The target is the SseB protein N-terminal domain-containing protein from Kibdelosporangium.

Target sequence: MVAAFRRATVYAERHDTAIPMRDYPAGQGLWLPVYSSLAEMARSLGRECAFFSLSGADLLDDLVPCLTRAHGRIIAVMLDPDSAHAMAFPPVRGIVPDDIAVSGGGR

Starting binder, an antibody Fv with heavy chain H: and light chain L:, each numbered sequentially from its first residue: VH: EVKLEESGGGLVQPGGSMKLSCAASGFSFKRLIVDWVRQSPEKGLEWVAEIQLVLGLEAIHYAESVKGRFTVSRDDSKSSVYLQMNSLRAEDTGIYYCSGQGLEYWGQGTLVTVSA VL: QVVLTQSPGIMSASPGEKVTITCSASSSVDFMYWFQQKPGTSPKLWIYSTSNLASGVPARFRGSGSGTSYSLTISRMEAEDAATYYCQQVDDYTITFGGGTKLEIK

Predicted starting complex, target first:
């Protein structure tokens, strides 16, 4: 699943220079929603938005590390949230670079 | 190899202005993250400002103590980041470092002294 | 903003002694960073993301903790470890440092 995701193009919402993320309950971390298509994004958000696209590899290797550093929070990627095929990519070894991976705790 | 070099420090009177430069080389074109951090005996290490350019997205943030007085900018053609400091106060005295890629790389520092 | 309180402020250790430096956060954080600084030099990233050693850092160093309580441990003190150590965190783009712990060799 990770290898296929890394090769795929995904879409993310952008608000000026900010990338909207959802709080995990009780402030335990953040979820970065990404979408497999613009149709999935439109269905999930229910509104128009500015967006950008990137490879799953660029997301996991570059964007997530930068957001983690900027927010100081554990960040997991959620593909196609609010759908029956939603998938999470937790920030663990084998998914994100080791320098920001959390030790296999809890997720 | 990532390298950072600060310059532009010196003596300035309260209320004056000064511009610091950070020459930065060896950074990936996909991301540039530069932080200004200052150090003094009274306050220790104190973060000042950050400029982040990642996948074409730029963000600039300031410590509350310098907001409205300091401005970060960049000049990609010179591989440089700048800190424009205005309305300087005695408490702005310290060694100013530029630090790269999330405080991973540090320059040697440049001394700023704000004194009458 | 998150205030980091380091303890102790100054300590001495003999060669071979176990050293523990603590960092307490005023509210919960997900990650802690540690820096080593020797006189006349810039800070060096020493431990990142709570428990990972930066490149070139000896294996005798360990970082640990979660929530509001973090520590840096040296299993066996060596003379070259004498330095000041700072903890650091980020909360929503705002970076704060601890006040530092000066570690001296006896």
């Amino acid at each position: 699943m990770v290898a296929a995701f890394r090769r795929a193009t995904v879409y993310a919402e952008r608000h000026d220079t900010a990338i909207p993320m959802r709080d995990y309950p009780a402030g335990q971390g953040l979820w970065l929603p990404v979408y497999s298509s613009l149709a999935e994004m439109a269905r999930s958000l229910g509104r128009e938005c500015a967006f950008f696209s990137l490879s799953g590899a660029d997301l996991l290797d570059d964007l997530v590390p930068c957001l983690t550093r900027a927010h100081g929070r554990i960040i997991a990627v959620m593909l196609d949230p609010d759908s029956a095929h939603a998938m999470a990519f937790p920030p663990v070894r084998g998914i994100v670079p080791d320098d920001i991976a959390v030790s296999g705790g809890g997720r | 190899e990532v390298k950072l070099e600060e310059s532009g420090g010196g003596l300035v009177q309260p209320g004056g202005s000064m511009k610091l430069s950070c020459a930065a080389s060896g950074f990936s074109f996909k991301r540039l993250i530069v932080d200004w951090v200052r150090q003094s005996p009274e306050k220790g290490l104190e973060w000042v400002a950050e400029i982040q350019l990642v996948l074409g997205l730029e963000a600039i943030h300031y410590a509350e103590s310098v907001k409205g007085r300091f401005t970060v900018s960049r000049d990609d053609s010179k591989s440089s980041v700048y800190l424009q400091m205005n309305s300087l106060r005695a408490e702005d005295t310290g060694i100013y470092y530029c630090s790269g890629q999330g405080l991973e790389y540090w320059g040697q520092g440049t001394l700023v002294t704000v004194s009458a | 903003q998150v205030v980091l309180t380091q303890s102790p402020g100054i300590m001495s250790a003999s060669p071979g002694e176990k050293v523990t430096i603590t960092c307490s956060a005023s509210s919960s954080v997900d990650f802690m960073y540690w820096f080593q600084q020797k006189p006349g030099t810039s800070p060096k990233l020493w431990i990142y993301s709570t428990s990972n050693l930066a490149s070139g850092v000896p294996a005798r160093f360990r970082g640990s903790g979660s929530g509001t309580s973090y520590s840096l441990t040296i299993s066996r003190m060596e003379a070259e470890d004498a330095a000041t150590y700072y903890c650091q965190q980020v909360d929503d783009y705002t970076i704060t440092f601890g006040g530092g712990t000066k570690l001296e060799i006896k």

Nothing below has been tested at the bench; the structures and the outcomes alike are computed, model-based predictions.

The first design changes Q to M at position H:52, in the second heavy-chain loop (CDR-H2). When this mutation is applied, predicted contact with the target should strengthen, and the design becomes the current lead. H:Q52 only grazes target C66 and A70, whereas H:M52 rests properly against A70. A plausible reason is that a flexible, nonpolar side chain suits an alanine surface better than a polar amide does. Around it, H:R31 gains a side-chain hydrogen bond to the backbone of target D61, H:L55 reaches D58, and L:D92 bonds to H71, while H:K30 gives up its salt bridge with D62 and keeps the one with D58.

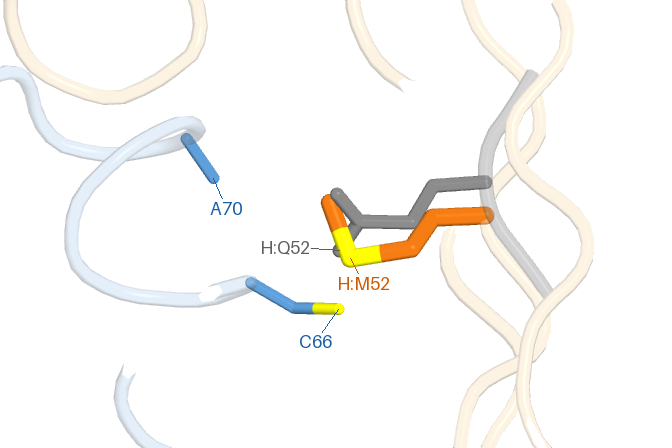
Q to M at position H:52, with the old side chain in gray, the new one in orange and target residues C66 and A70 in blue. Dashes in these pictures mark polar contacts in a single prediction; the text follows the consensus of the predictions, so the two can differ.

Next comes F to D at position L:31, in the first light-chain loop (CDR-L1). Against the current lead, this mutation is predicted to leave a far poorer binder, so the lead stays. L:F31 is a broad contact, lying against target T68, G72, R73 and I74. The model cannot place L:D31 reliably at all. The likely cause is that a small, charged side chain cannot replace the nonpolar surface of the ring; having R73 nearby, with its opposite charge, does not appear to make up for that.

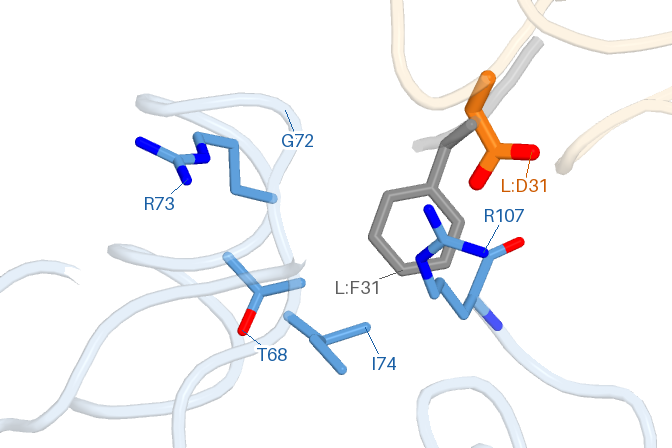
F to D at position L:31, shown with target residues T68, G72, R73, I74 and R107.

This design carries Y to F at position L:48, a framework residue beside the second light-chain loop. From what the model says, the mutation likely has no real effect on binding, and the current lead is kept. L:Y48 lies against target D99, and L:F48 does the same. The two side chains differ only by a hydroxyl, and no hydrogen bond from that hydroxyl to the target is seen in the lead, so its removal probably costs little.

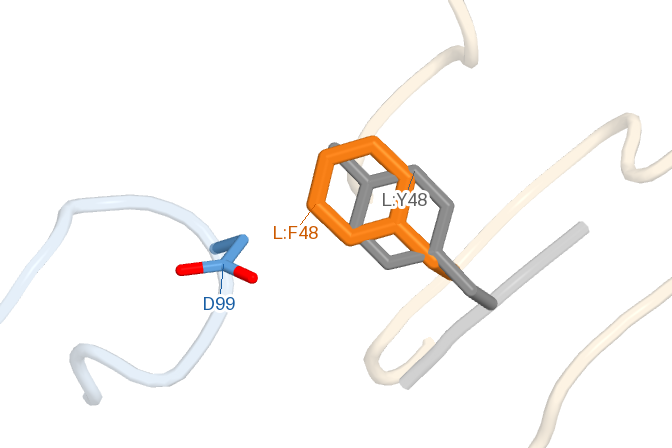
Y to F at position L:48, shown with target residue D99.

Two mutations go in together here: K to L at position H:30, in CDR-H1, and F to Y at position L:31. Seemingly, the double mutant's predicted affinity for the target is lower than the current lead's, and the lead stands. H:K30 holds a salt bridge with target D58; H:L30 has no lasting contact, as expected when a positive charge facing an acidic residue is replaced by a nonpolar group. H:R31 also loses its hydrogen bond to the backbone of D61. L:Y31 keeps T68, R73 and I74, drops G72, and adds a side-chain hydrogen bond to the backbone of I100. The pair does not show how much of the loss belongs to either mutation.

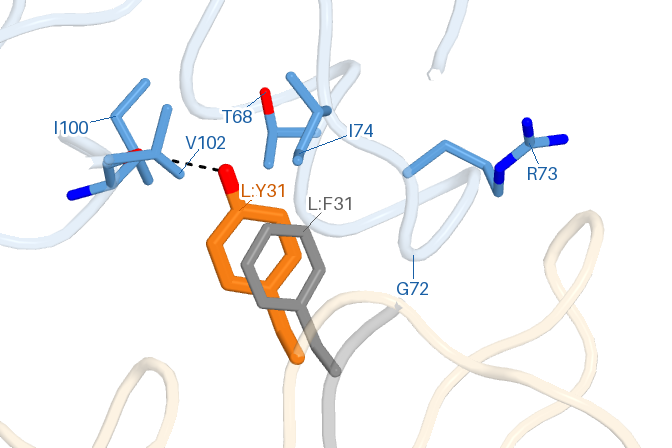
F to Y at position L:31, shown with target residues T68, G72, R73, I74, I100 and V102.

Y to F at position L:48 returns, now joined by S to R at position L:49 in CDR-L2. The F48/R49 form is predicted to grip the target about as tightly as the current lead, which is therefore not replaced. L:F48 now only brushes target D99. L:S49, itself a marginal neighbor of D99 in this lead, gives way to an arginine whose side chain hydrogen-bonds to the D99 backbone and lies against I100. On paper that is added contact, but the prediction shows no benefit from it. The weaker touch at L:48 may offset it, though the pair cannot settle that.

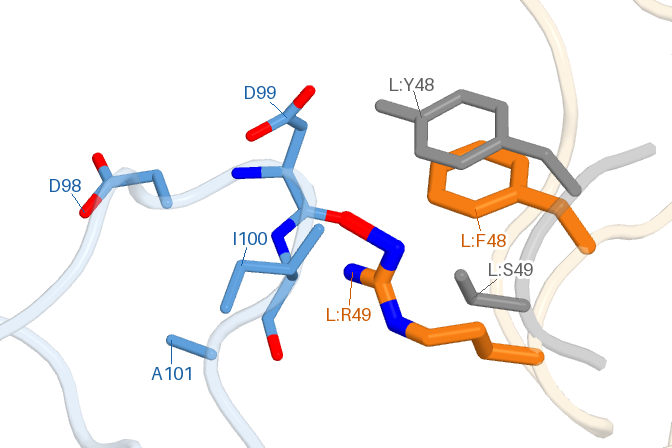
S to R at position L:49 and Y to F at position L:48, shown with target residues D98, D99, I100 and A101.

The following design combines F to W at position L:31 with Y to G at position L:93, in CDR-L3. Predicted outcome of the pair: it strongly destabilizes the complex with the target, and the current lead remains. L:Y93 pairs backbone to backbone with target A70 and sets its ring against A70 and H71. Neither L:W31 nor L:G93 can be placed with any certainty. Glycine has no side chain with which to cover A70 and H71, so some loss there is expected; whether the larger tryptophan is also harmful cannot be read from this design.

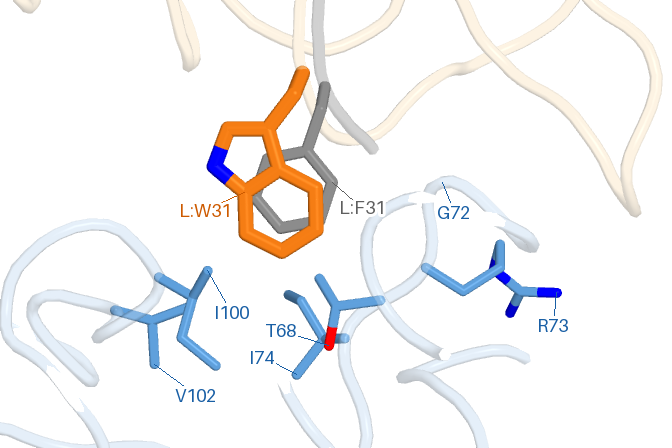
F to W at position L:31, shown with target residues T68, G72, R73, I74, I100 and V102.

Now D to Q at position L:30, in CDR-L1, is paired with D to R at position L:91, in CDR-L3. When both are applied, predicted contact with the target should strengthen, and this design becomes the current lead. L:D30 has a salt bridge with target R73 and a side-chain hydrogen bond to the backbone of I74. L:Q30 gives up the salt bridge but bonds to the backbones of both Q28 and I74, still resting against R73 and I74. An uncharged amide probably suits these backbone groups well. L:D91 merely skims H71, and L:R91 skims A70, H71 and R73, so its share of the gain is unclear.

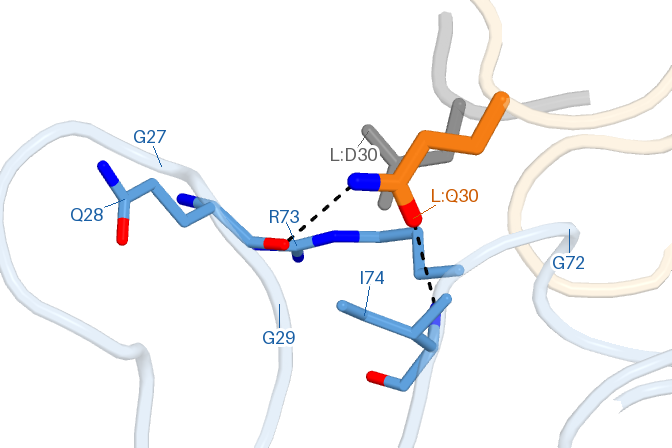
D to Q at position L:30, shown with target residues G27, Q28, G29, G72, R73 and I74.

F to Y at position L:31 is tried again, this time with S to E at position L:49. Against the current lead, the pair is predicted to leave a poorer binder, and the lead holds. L:Y31 keeps target G72 and R73 but not T68. L:S49 makes a side-chain hydrogen bond to the backbone of D99; L:E49 only skirts D99 and I100, perhaps because its negative charge is unwelcome beside an aspartate. L:Q30 loses both of its backbone hydrogen bonds, and L:Y48 comes away from D99. The two mutations cannot be separated.

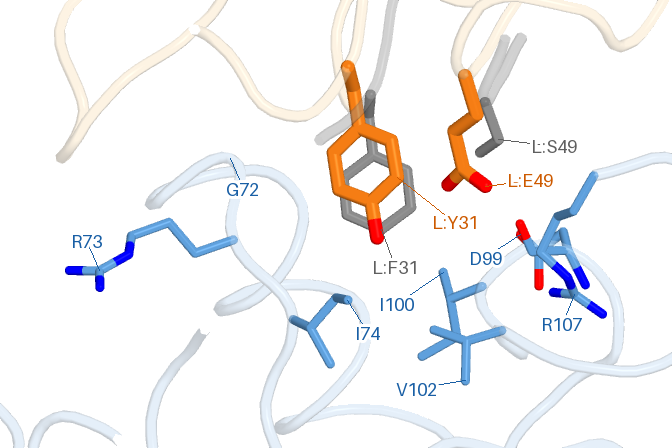
F to Y at position L:31 and S to E at position L:49, shown with target residues G72, R73, I74, D99, I100, V102 and R107.

Here a single mutation, G to P at position H:102, falls in the third heavy-chain loop (CDR-H3). From what the model says, it likely diminishes binding, and the current lead is unchanged. H:G102 scarcely meets target R69, whereas H:P102 rests against it. That local gain comes with losses elsewhere: H:K30 no longer bridges to D58, and H:R31 no longer bonds to the D61 backbone. Losing polar contacts to the acidic residues may outweigh one new nonpolar contact.

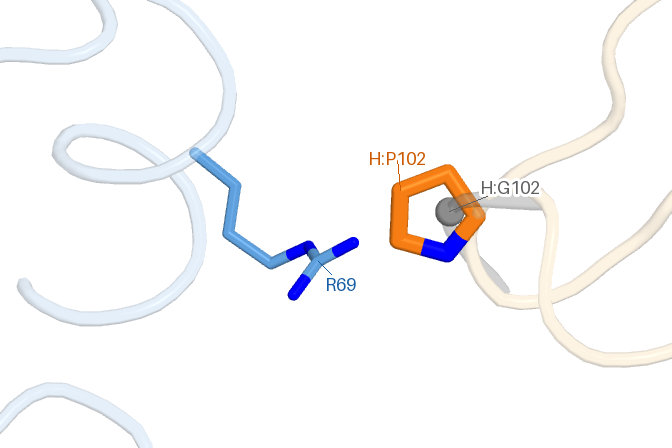
G to P at position H:102, shown with target residue R69.

The next pair is L to V at position H:57, in CDR-H2, and F to N at position L:31. Seemingly, the computed affinity of this design is far lower than the current lead's, so the lead carries on. H:L57 lies against target F52; H:V57 keeps F52 and adds I19. L:N31, by contrast, holds no lasting contact where the phenylalanine covered T68, G72 and R73, and L:Q30 loses its backbone hydrogen bonds to Q28 and I74. The contacts point toward the small, polar asparagine as the likelier problem, but the design does not isolate it.

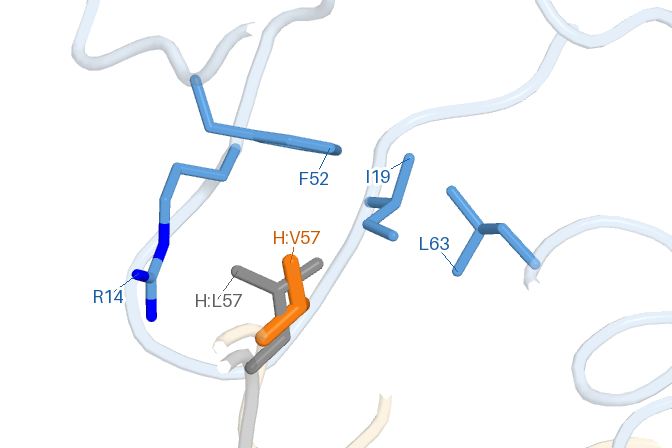
L to V at position H:57, shown with target residues R14, I19, F52 and L63.

E to D at position H:50, in CDR-H2, is combined with F to H at position L:31. The D50/H31 form is predicted to grip the target far less tightly, and the current lead is retained. H:E50 forms a salt bridge with target R69. Aspartate keeps the charge but is shorter, which may leave it poorly matched to the arginine. Neither new side chain settles into a dependable position, so the damage cannot be assigned to one of them.

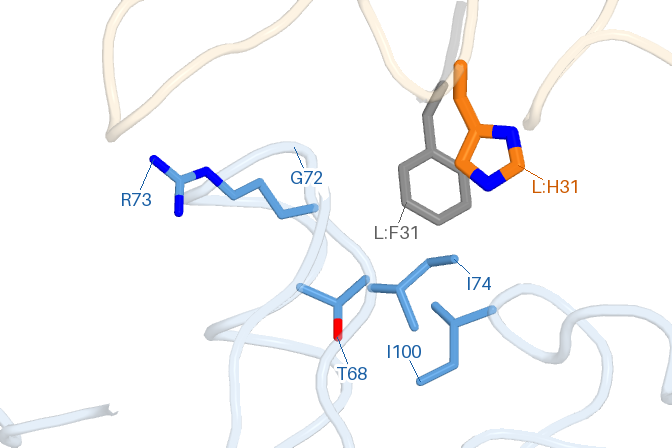
F to H at position L:31, shown with target residues T68, G72, R73, I74 and I100.

Two heavy-chain positions change next: R to L at position H:31, in CDR-H1, and V to F at position H:54, in CDR-H2. Predicted outcome of the pair: it strongly destabilizes the complex with the target, and the current lead stays in place. H:R31 makes a salt bridge with target D62, bonds to the D61 backbone and lies against C66. Leucine cannot supply the charge. H:V54 sits against L63 and C66, where a bulky phenylalanine may not fit. The model places neither replacement reliably, and their effects remain entangled.

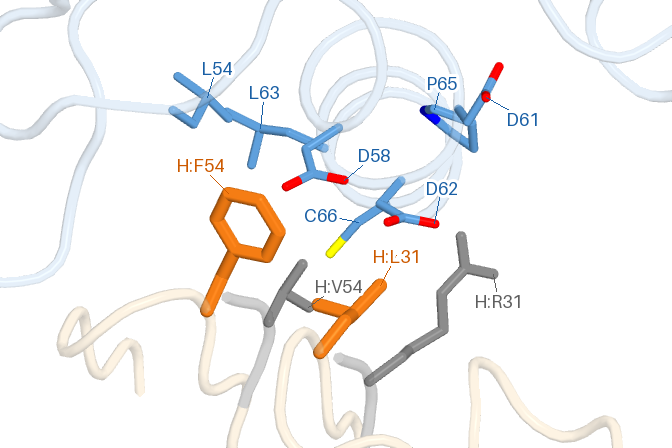
V to F at position H:54 and R to L at position H:31, shown with target residues L54, D58, D61, D62, L63, P65 and C66.

This design makes one mutation, Y to N at position L:93, in CDR-L3. When it is applied, predicted contact with the target should weaken, and the current lead is not displaced. L:N93 preserves the backbone pairing with target A70, but the side-chain contact with A70 and H71 disappears, as does the neighboring hydrogen bond from L:D92 to H71. The inference is that the tyrosine ring matters here, not just the backbone that carries it.

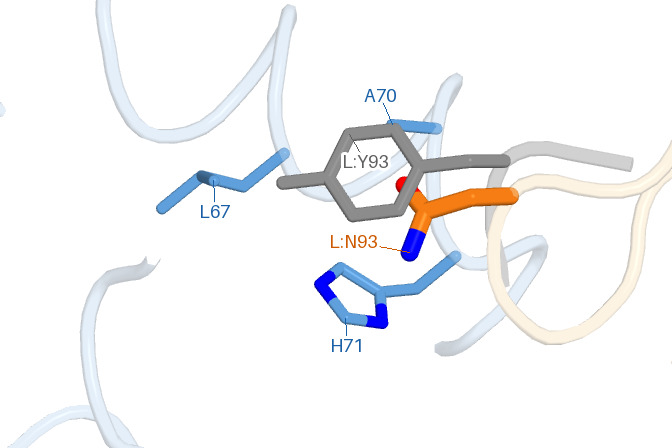
Y to N at position L:93, shown with target residues L67, A70 and H71.

Y to R at position L:48 is paired with R to Y at position L:91. Against the current lead, the two together are predicted to leave a poorer binder, and the lead is kept. Both new residues look reasonable locally: L:R48 still lies against target D99, and L:Y91 rests on R73, which L:R91 only grazes. The listed contacts do not explain the decline, and the pair does not show which mutation is responsible.

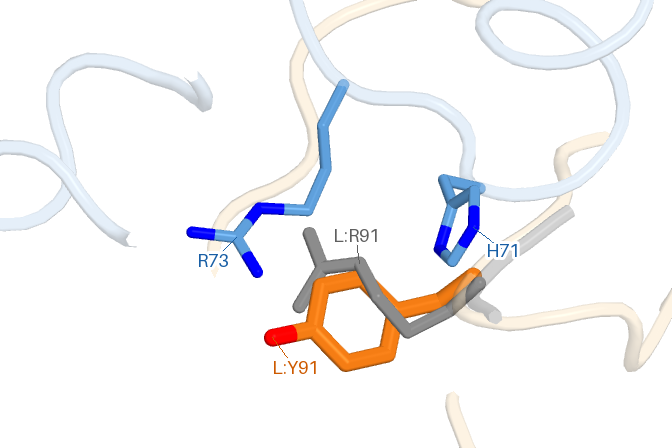
R to Y at position L:91, shown with target residues H71 and R73.

Position L:93 changes again, now alone and from Y to R. From what the model says, this mutation likely diminishes binding, and the current lead survives. L:R93 keeps the backbone pairing with target A70 and some side-chain contact with it, but no longer covers H71. The L:D92 hydrogen bond to H71 is lost too, while H:M52 picks up C66. As with asparagine, the missing feature is probably the aromatic ring against H71; a long side chain does not stand in for it.

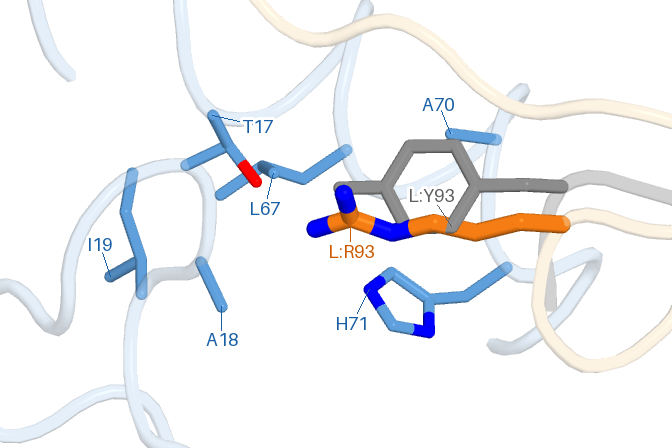
Y to R at position L:93, shown with target residues T17, A18, I19, L67, A70 and H71.

F to S at position H:29, in CDR-H1, is joined by I to M at position L:95, in CDR-L3. Seemingly, the predicted affinity of this design is higher than that of the current lead, and it takes over as lead. The contacts offer no explanation. Neither H:F29 nor H:S29 has a lasting contact with the target, and L:M95 touches target R69 as lightly as L:I95 did. Any benefit may be indirect, and it belongs to the pair.

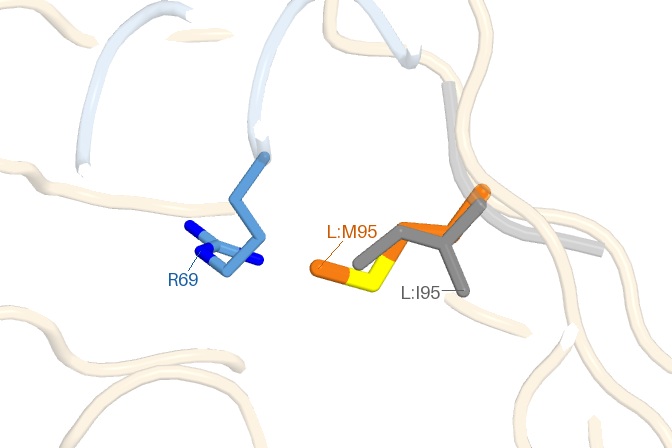
I to M at position L:95, shown with target residue R69.

Three mutations now arrive together: L to M at position H:32 in CDR-H1, G to P at position H:102 in CDR-H3, and V to T at position L:90 in CDR-L3. The triple mutant is predicted to grip the target more tightly, and it becomes the current lead. H:M32, like H:L32, has no lasting contact. H:P102 again rests against target R69. L:T90 stays against A70, and its backbone now pairs with that of G72. That extra hydrogen bond may help, but none of the three is isolated. Proline alone was predicted to hurt an earlier lead, so its value seems to depend on its surroundings.

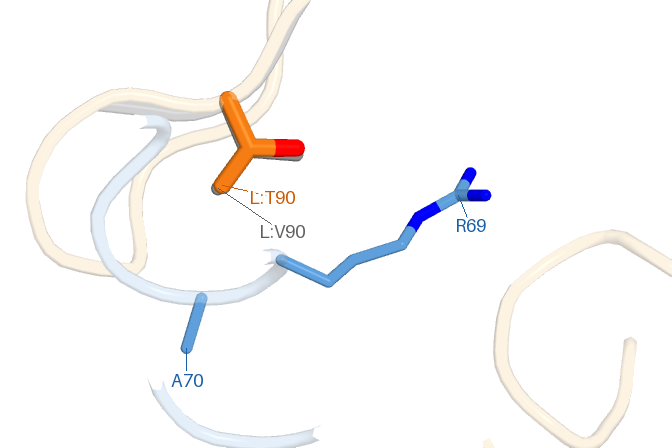
V to T at position L:90, shown with target residues R69 and A70.

One mutation is made here, V to G at position H:54, in CDR-H2. Predicted outcome: it strongly destabilizes the complex with the target, and the current lead is not replaced. H:V54 covers target L63 and C66; H:G54 has no side chain to do so and keeps no lasting contact. H:M52 gains C66 and H:L57 gains I19, yet these do not appear to compensate, and H:R31 loses its bond to the D61 backbone. The nonpolar side chain at this position is probably doing real work.

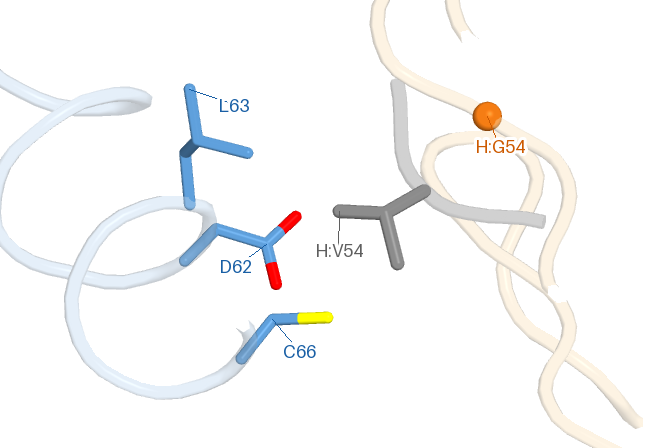
V to G at position H:54, shown with target residues D62, L63 and C66.

The overall best is therefore the triple-mutant design with M32, P102 and T90, which also carries the earlier gains and is predicted to be far better than the start.

Final design: VH: EVKLEESGGGLVQPGGSMKLSCAASGFSSKRMIVDWVRQSPEKGLEWVAEIMLVLGLEAIHYAESVKGRFTVSRDDSKSSVYLQMNSLRAEDTGIYYCSGQPLEYWGQGTLVTVSA VL: QVVLTQSPGIMSASPGEKVTITCSASSSVQFMYWFQQKPGTSPKLWIYSTSNLASGVPARFRGSGSGTSYSLTISRMEAEDAATYYCQQTRDYTMTFGGGTKLEIK

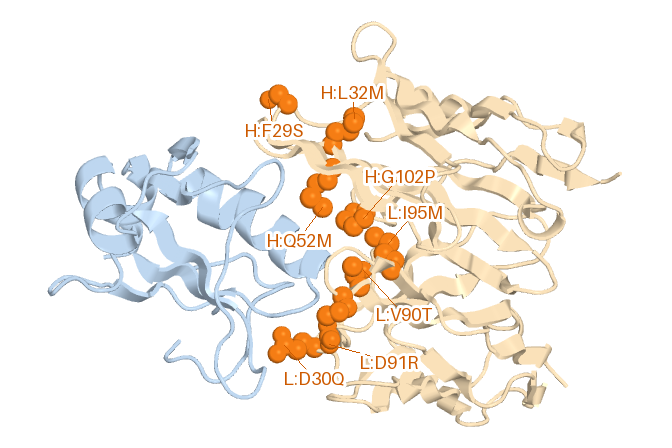
The whole final complex, with the target in pale blue, the binder in pale orange and the side chains that differ from the start as orange spheres.

Taken together, the predictions favor a binder that matches three kinds of surface on this target. The acidic stretch of D58, D61 and D62 calls for basic side chains, supplied by H:K30 and H:R31; leucine at either position appears only in losing pairs, so the cost of each is not isolated. Beside it, L63, C66 and A70 want modest nonpolar groups: valine at H:54, where glycine alone is predicted to be very damaging, and methionine at H:52, which helps on its own. Around T68, G72, R73 and I74, phenylalanine at L:31 is the side chain to keep. Aspartate there fails badly by itself, while Y, W, N and H all lose in company with other mutations. Tyrosine at L:93 should also stay, since both N and R alone are predicted to weaken binding.

Polar side chains earn their place where they reach the target's backbone, as L:Q30 does at Q28 and I74 and L:S49 does at D99. L:48 tolerates phenylalanine, and a negative charge at L:49, next to D99, looks unwise, though it was tried only in a pair. The gains at L:30 and L:91 came together, and L:R91 ends up near the like-charged R73, so that arginine deserves caution. Proline at H:102 should be judged in context. Above all, the predictions advise against trading the central aromatic, nonpolar or basic contacts for a new contact elsewhere: several designs gained one and were still predicted to bind worse.